Designing a minibinder against nhr-64

The target is nuclear hormone receptor family member nhr-64, from Rhabditida: MTLEEKEEVSTSTSQSPQSSSFENVFCAICGDRATGKHYGAMSCDGCKGFFRRTIRKRHSYVCRFGEKCQVDKAKRNSCRKCRFDVCLRKGMRRDAVQTERDRIRPANPLSNGSNGGIVPDDPLLDTLIRAEASTRGLRTTVITKTAEARKQATTNDVTDSMNQQLTLMVEWAKVLEGFQRVDNITQVALLRHFSAQHLVMCAAFRSIHLSDAVWLTNETCLHKDSPKIPDMNRVAERIIDQVTNPMRSLHMNEIEYIALKAIAFFDPLAKGITSESYSDVEEMRQRILESFERHVRYVSPYKDMPLRFANLLLLLPPMLAISRDLVEDVQLAKLFGLASIDNLMLELMLPNEGKNTTDKTSPPIMCHQ

The starting design is a 66-residue minibinder: MELTDRQVEKVARWPEFQEAYRIAREFGETVDEEDYPEDIRKIGRIFKEHPELQARLARAYERQNR

Computed backbone of the complex, before any changes:
């Protein structure tokens, strides 16, 4: 009952034919402009703050009318009871407001930067966090959501999601100093080496809240046991079982994901890296590893978990294995005309494949001697 | 078009390949492109262009379904 009601509320609000894509720009509670997903629902800052205050202050409201008051931008303050009820109905969760208890506990000596900046400063990690934030701003111009959220992905939905994620990957890499400092041949080598791993990592982390599906950026799903696409290598199942489930068990957070992504990207053993750039790539990975280890050891809310850093790094081998098989599935889907592959996917995932009408923009690996 | 033997075994298990192969074997030699789903027609065109690949896939399919 409760689980079905929660899933039904989530599904029913996303299944409206008129509102599915258009309503994602607006607050699900009151229709004001949304600033993001807060506590589980797309919401404006007003409804975000209202819900947080209600939970933290343990306010209890009474509707003085029929408990069916209209909640819109103009009238959302007219009945707090009905506003709060809409917040819950649209998916805001009380437990997502957690952290007030953590801020009150004085046992964490480095938990509050306002007490003089005792948290160790990590400029490299801050740079990676900013790079992730910058690509988040681009999502609204790159990602096209389907009209039906949570529907089973078609092959076109999958390739669209891949193209969107690869576009975001390139823009993410461009803002990284370590990427800017290496030669163009090495830049292309790093992007090509990382592209399939990026798709696997993003899909896995995005799906951390799902048990049986991979959640794509366009809000479609790949269910692990019911493929509606060419699936030679059972990639969706392996993402769930070998990456997402371990991420969930580790309680992996966004900062750890950001650092791990950068470590996977700056691989000095990537095929095609020039000898001139090898030491720069190796040094960048080493610096990120050191920053990541310090964060896990001294800052993470799970810093007392033994072997946490090692267990986070152990996510990388299965991601690489799955990514190689993902490339094979894409190659075969293209070969048999079962998927439409654009130039970005050709250049980054299949550099030796297809008609290659734009390959002239990429130098051959060995041509700059 | 060159597939490894491992890839041939995997493609022979694809439902879209099996449907295209069954149609060609049971209903004669010609599949009108307008009469079948687009993915089936695309596979049929590849078999026409690469008869050696079709033969490898057919042998793998027959072995897998003995």

The target site has a hydrophobic patch formed by helical Leu332, Leu335 and Phe336 and loop residues Pro230, Met232 and Leu338. Glu328, Asn233 and the backbone of Gly337 offer polar partners. The binder meets this surface with helices 1 and 3 and nearby loops.

All structures and outcomes here come from computed predictions, not measurements. Each step makes replacements in the working design, the best one so far.

Problem: Would you keep the variant with M1L and L3E or drop it?

Solution: Drop it; predicted binding suffers. Met1 and Leu3, in the binder's opening loop, both rest against target Leu335, and the variant has no reliable placement. A charged glutamate probably suits that leucine poorly, though the two replacements are not tested separately.

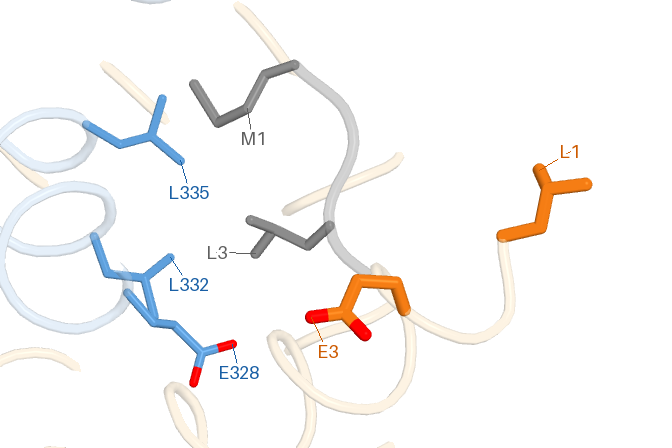
L3E and M1L are shown near target Glu328, Leu332 and Leu335, with old side chains gray, new ones orange and target residues blue. Throughout, dashed lines are the polar contacts of just the one model drawn; the text follows the consensus of the predictions, so the two can differ.

Problem: Do Q7L and F47L make this a weaker binder of the target?

Solution: No, a stronger one, by prediction. In binder helix 1, Leu7 gives up glutamine's hydrogen bond to target Glu328 but still packs against it. In helix 3, Leu47 grazes target Phe336, whereas Phe47 has no steady contact. The binder shifts, and its Lys42 stops packing against target Gly337. These contacts do not clearly explain the gain. Both replacements enter the working design.

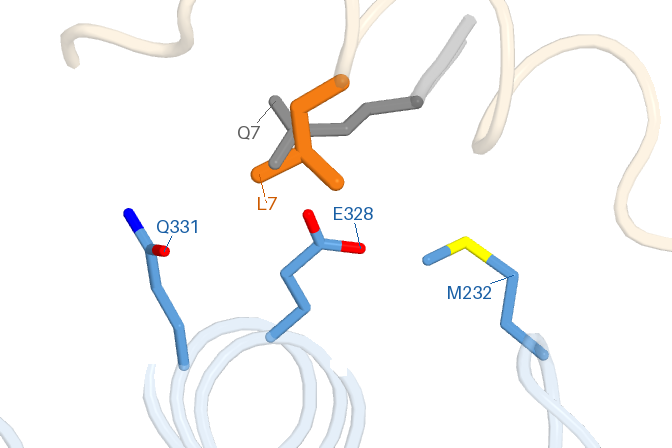
Q7L is shown with target Met232, Glu328 and Gln331.

Problem: True or false: relative to the working design, L7A and D39K would favor binding.

Solution: False; they are predicted to disfavor it strongly. Binder Leu7 lies against target Glu328, and Asp39 in helix 3 brushes target Leu338. The variant cannot be placed with confidence. Alanine may leave a gap, while the charge reversal could add a cost of its own.

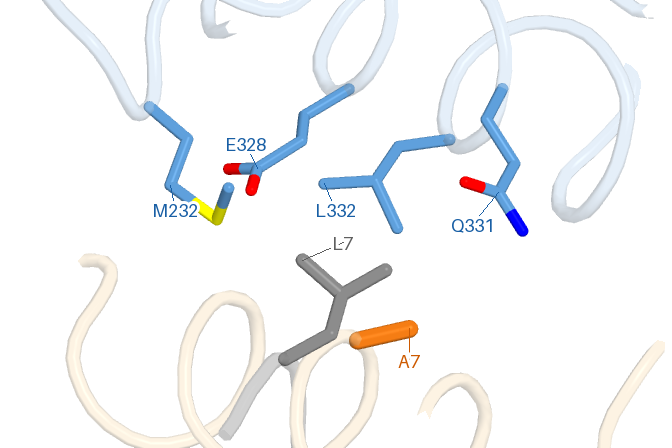
L7A is shown with target Met232, Glu328, Gln331 and Leu332.

Problem: Would L3Q and K10L be expected to raise or lower binding relative to the working design?

Solution: Lower it, most likely by a lot. Lys10, in binder helix 1, packs against target Met232, hydrogen-bonds to Asn233 and forms salt bridges with Asp325 and Glu328. Leucine cannot make those polar links, and Gln3 puts a polar group where the binder meets target Leu335. Either could explain why no dependable pose emerges.

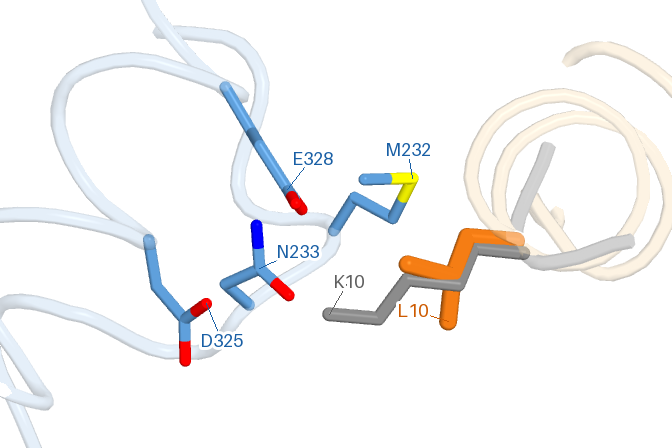
K10L is shown with target Met232, Asn233, Asp325 and Glu328.

Problem: Would you keep or drop the variant with M1Y, K10L and V11P?

Solution: Drop it; modelled binding suffers badly, and the binder's position becomes uncertain. Beforehand, its Met1 contacts target Leu335 and its Val11 contacts Leu332 and Phe336. This step again removes the charge of Lys10, and proline, lacking a backbone amide hydrogen, may also distort helix 1.

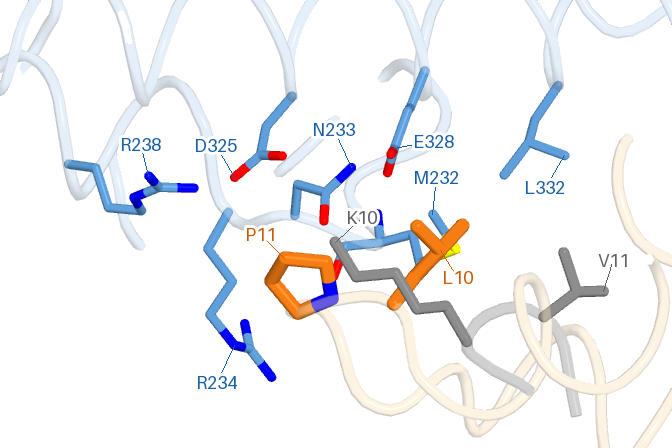
K10L and V11P are shown with target residues including Asn233, Asp325, Glu328 and Leu332.

Problem: Do I46L and L47W make this a weaker binder?

Solution: Yes, far weaker in the prediction. In binder helix 3, Ile46 presses against target Phe336 and Leu47 just reaches it. The variant finds no convincing pose. Both new side chains are hydrophobic, so the trouble is probably shape, whether altered branching or tryptophan's bulk.

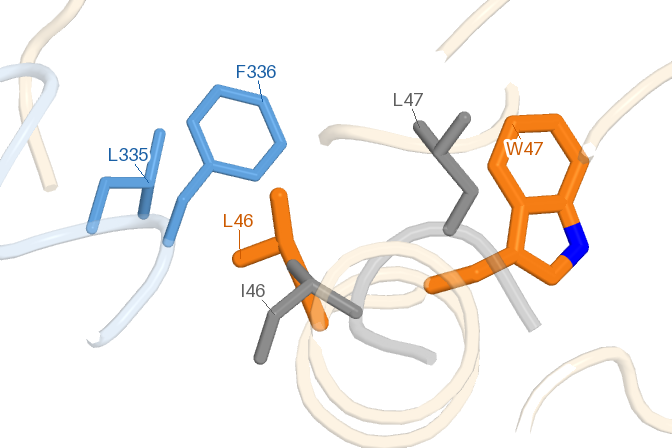
I46L and L47W are shown with target Leu335 and Phe336.

Problem: True or false: I43F, I46L and L47I together would favor binding.

Solution: False; computed binding falls steeply. All three binder positions meet target Phe336, Leu47 only lightly, and no trustworthy pose remains after the replacements. This again suggests that hydrophobic side chains need the appropriate shape to fit around that ring.

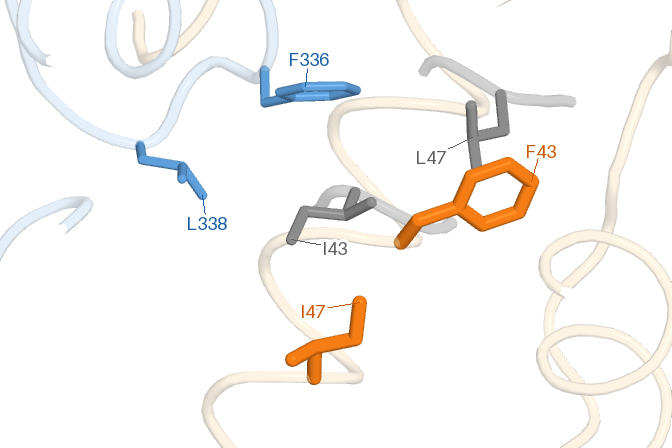
I43F and L47I are shown with target Phe336 and Leu338.

Problem: Would M1F and V11A be expected to raise or lower binding?

Solution: Lower it, most likely. Binder Phe1 keeps methionine's contact with target Leu335. However, where Val11 packs against target Leu332 and Phe336, Ala11 only skims Met232 and Leu332, and the pose shifts. Alanine is plausibly too small to fill the space.

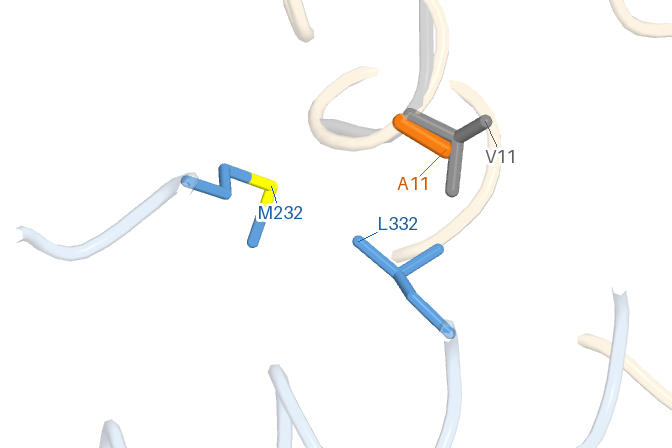
V11A is shown with target Met232 and Leu332.

Problem: Would you keep the variant with W14V and I46E or drop it?

Solution: Drop it; predicted binding suffers greatly. Trp14, in a binder loop, spans target Pro230, Met232, Phe336 and Leu338, while Val14 reaches only Met232. Binder Glu46 still meets Phe336 but brings a charge to a nonpolar ring. In the shifted pose, binder Leu3, Glu16 and Phe17 pick up target Leu332, Ile229 and Phe336 respectively, and Lys10 loses Met232. The new contacts apparently do not compensate.

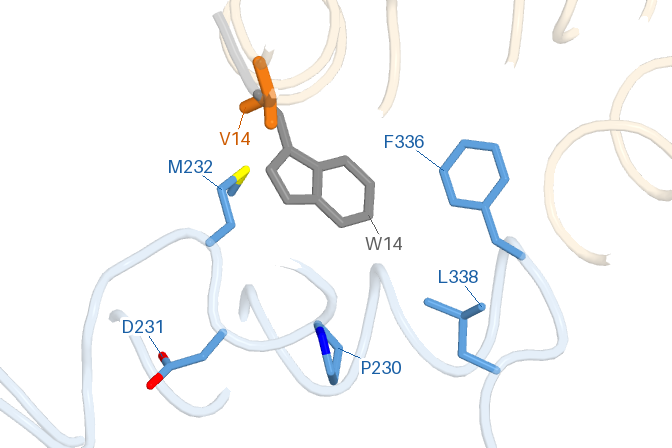
W14V is shown with target Pro230, Met232, Phe336 and Leu338.

Problem: Do R6V, W14Y and I46K make this a weaker binder?

Solution: Yes, much weaker as modelled, with no settled placement. Valine cannot reproduce the salt bridge from Arg6, in binder helix 1, to target Glu328. Tyrosine offers less surface than Trp14, and Lys46 would put a charge beside target Phe336. Any of these may contribute.

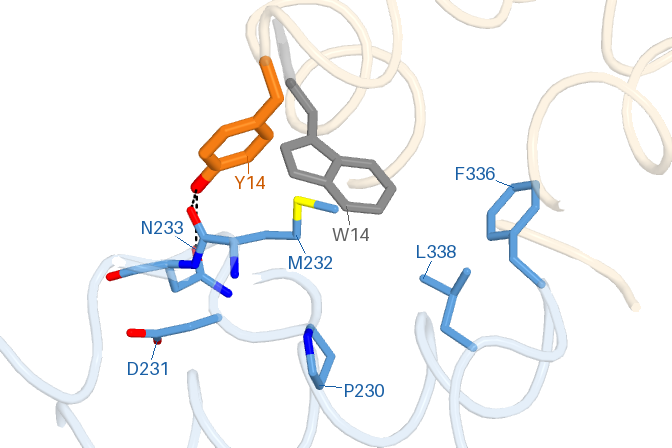
W14Y is shown with target Pro230, Met232, Phe336 and Leu338.

Problem: True or false: relative to the working design, A24M and I46V would favor binding.

Solution: True, according to the prediction. Binder Val46 keeps isoleucine's packing against target Phe336 as the pose shifts. Valine is smaller but also branches at the beta carbon, which may ease the fit. Position 24, in binder helix 2, has no steady target contact before or after, yet could help indirectly. Both replacements carry forward.

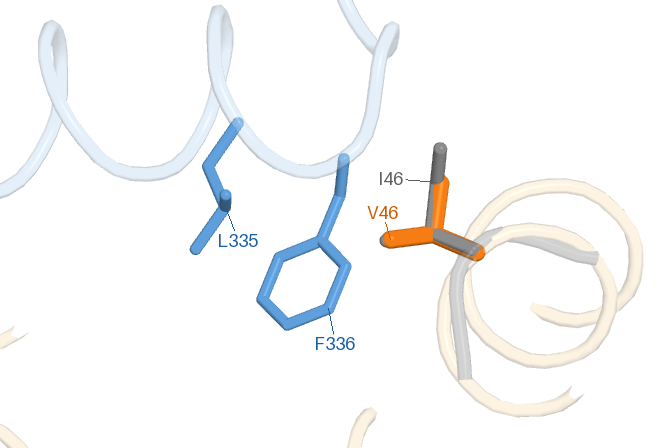
I46V is shown with target Leu335 and Phe336.

Problem: Would V8A, G44F and V46Y be expected to raise or lower binding?

Solution: Most likely lower it, and sharply. Binder Val8 in helix 1 and Gly44 in helix 3 make no consistent target contact, while Val46 sits against target Phe336. The variant has no reliable pose. The added rings may crowd the interface or the binder's own fold.

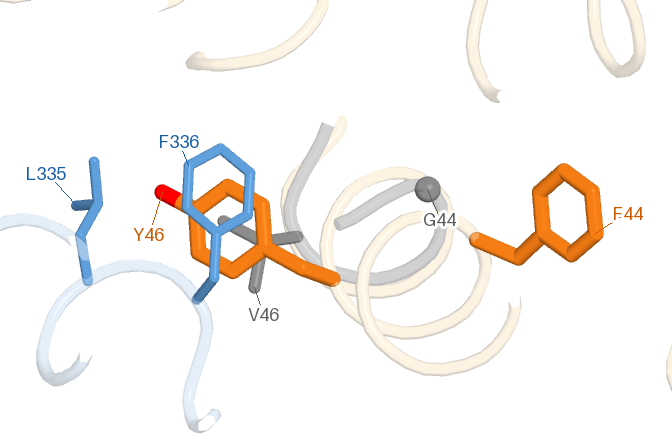
V46Y and G44F are shown with target Leu335 and Phe336.

Problem: Would you keep or drop the variant with E2D and L7A?

Solution: Drop it; computed binding suffers severely. In the binder's opening loop, Asp2 loses glutamate's faint contact with target Gln331. Ala7 scarcely reaches target Glu328, and binder Lys10 loses its salt bridge to Asp325. Both steps containing L7A fare badly, suggesting that a longer side chain here helps seat helix 1.

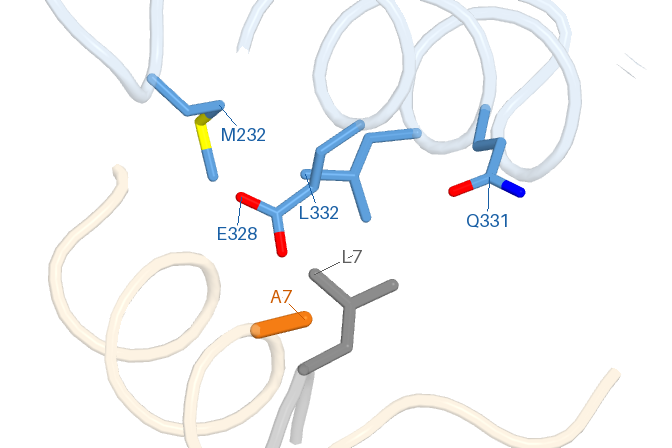
L7A is shown beside target Met232, Glu328, Gln331 and Leu332.

Problem: Do E2S, L47Y and L57Q make this a weaker binder?

Solution: Yes, it is predicted to be far weaker, and its pose is uncertain. Binder Glu2 only brushes target Gln331, as Leu47 and helix 4's Leu57 do Phe336. Such light contacts hardly explain the loss; perhaps the leucines also support the binder's core.

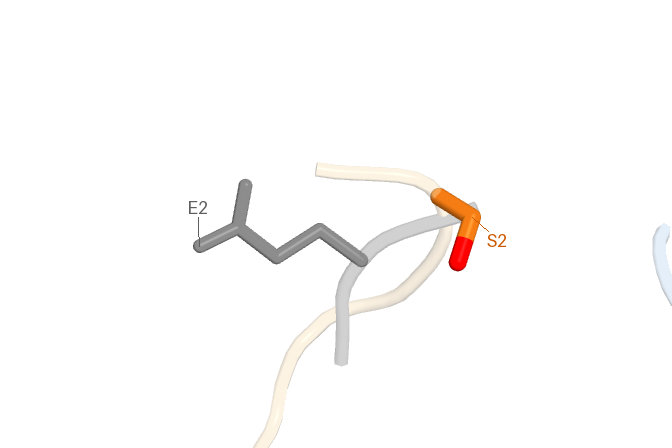
E2S is shown, with no target residue near enough to draw.

Problem: True or false: K10P and I43T would favor binding.

Solution: False; they are expected to disfavor it heavily, and no credible pose appears. Proline cannot replace binder Lys10's links to target Asn233, Asp325 and Glu328, and may bend helix 1. Threonine is also smaller and more polar than Ile43, which lies against target Phe336.

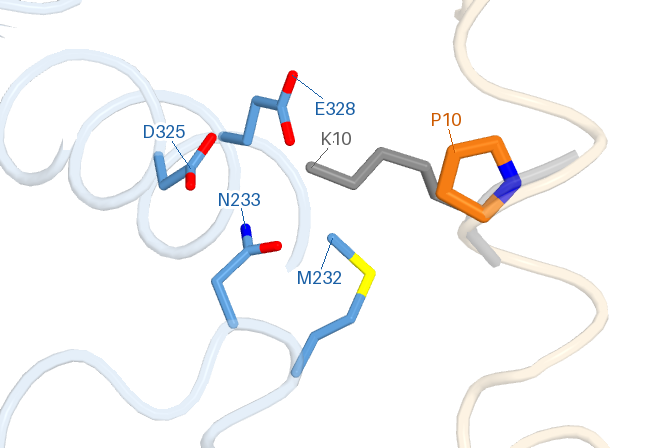
K10P is shown with target Met232, Asn233, Asp325 and Glu328.

Problem: Would E16P, F27G and I40V be expected to raise or lower binding?

Solution: Raise it, most likely. Binder positions 16 and 27 in helix 2 and 40 in helix 3 lack steady target contacts before and after. Elsewhere, binder Leu7 gains packing against target Leu332, and Lys42 gains a hydrogen bond to the backbone of target Gly337. The benefit seems indirect and cannot be assigned to one replacement. All three are kept.

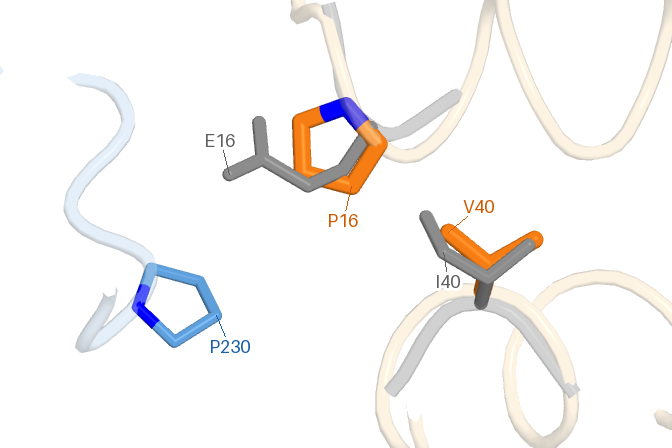
E16P and I40V are shown with target Pro230.

The best design carries Q7L, E16P, A24M, F27G, I40V, I46V and F47L. Its interface is confidently modelled, and its predicted binding is far better than the starting design's.

Its sequence is: MELTDRLVEKVARWPPFQEAYRIMREGGETVDEEDYPEDVRKIGRVLKEHPELQARLARAYERQNR

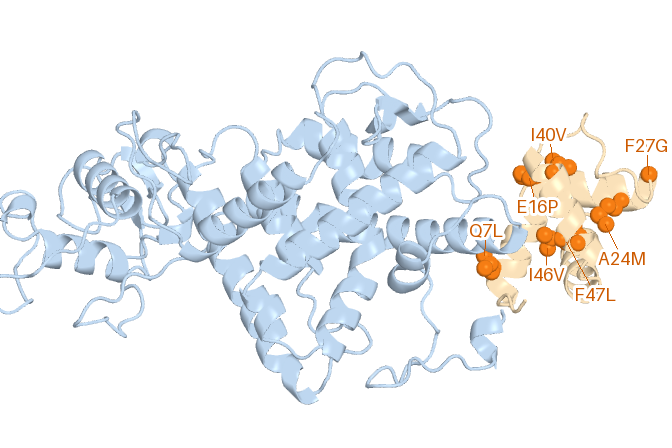
The final complex is shown with the target pale blue, the binder pale orange and side chains that differ from the start as orange spheres.

The predictions favor a binder that fits the target's hydrophobic patch closely. Binder Met1, Leu3 and Leu53 cover target Leu335, Leu7 and Val11 meet Leu332, and beta-branched Val11, Ile43 and Val46 surround Phe336. The broad ring of Trp14 joins that cluster to the target's loops. They also favor positive charges at binder Arg6 and Lys10, facing target Glu328 and, for Lys10, Asp325 and Asn233, with Lys42 hydrogen-bonded to the target's Gly337 backbone.

Because every step combines replacements, preferences at single positions remain inferences. The predictions argue against polar residues at binder position 3, shrinking Leu7, Val11 or Trp14, losing Lys10, proline at 10 or 11, charge or leucine at 46, and aromatic bulk at 43, 44, 46 or 47.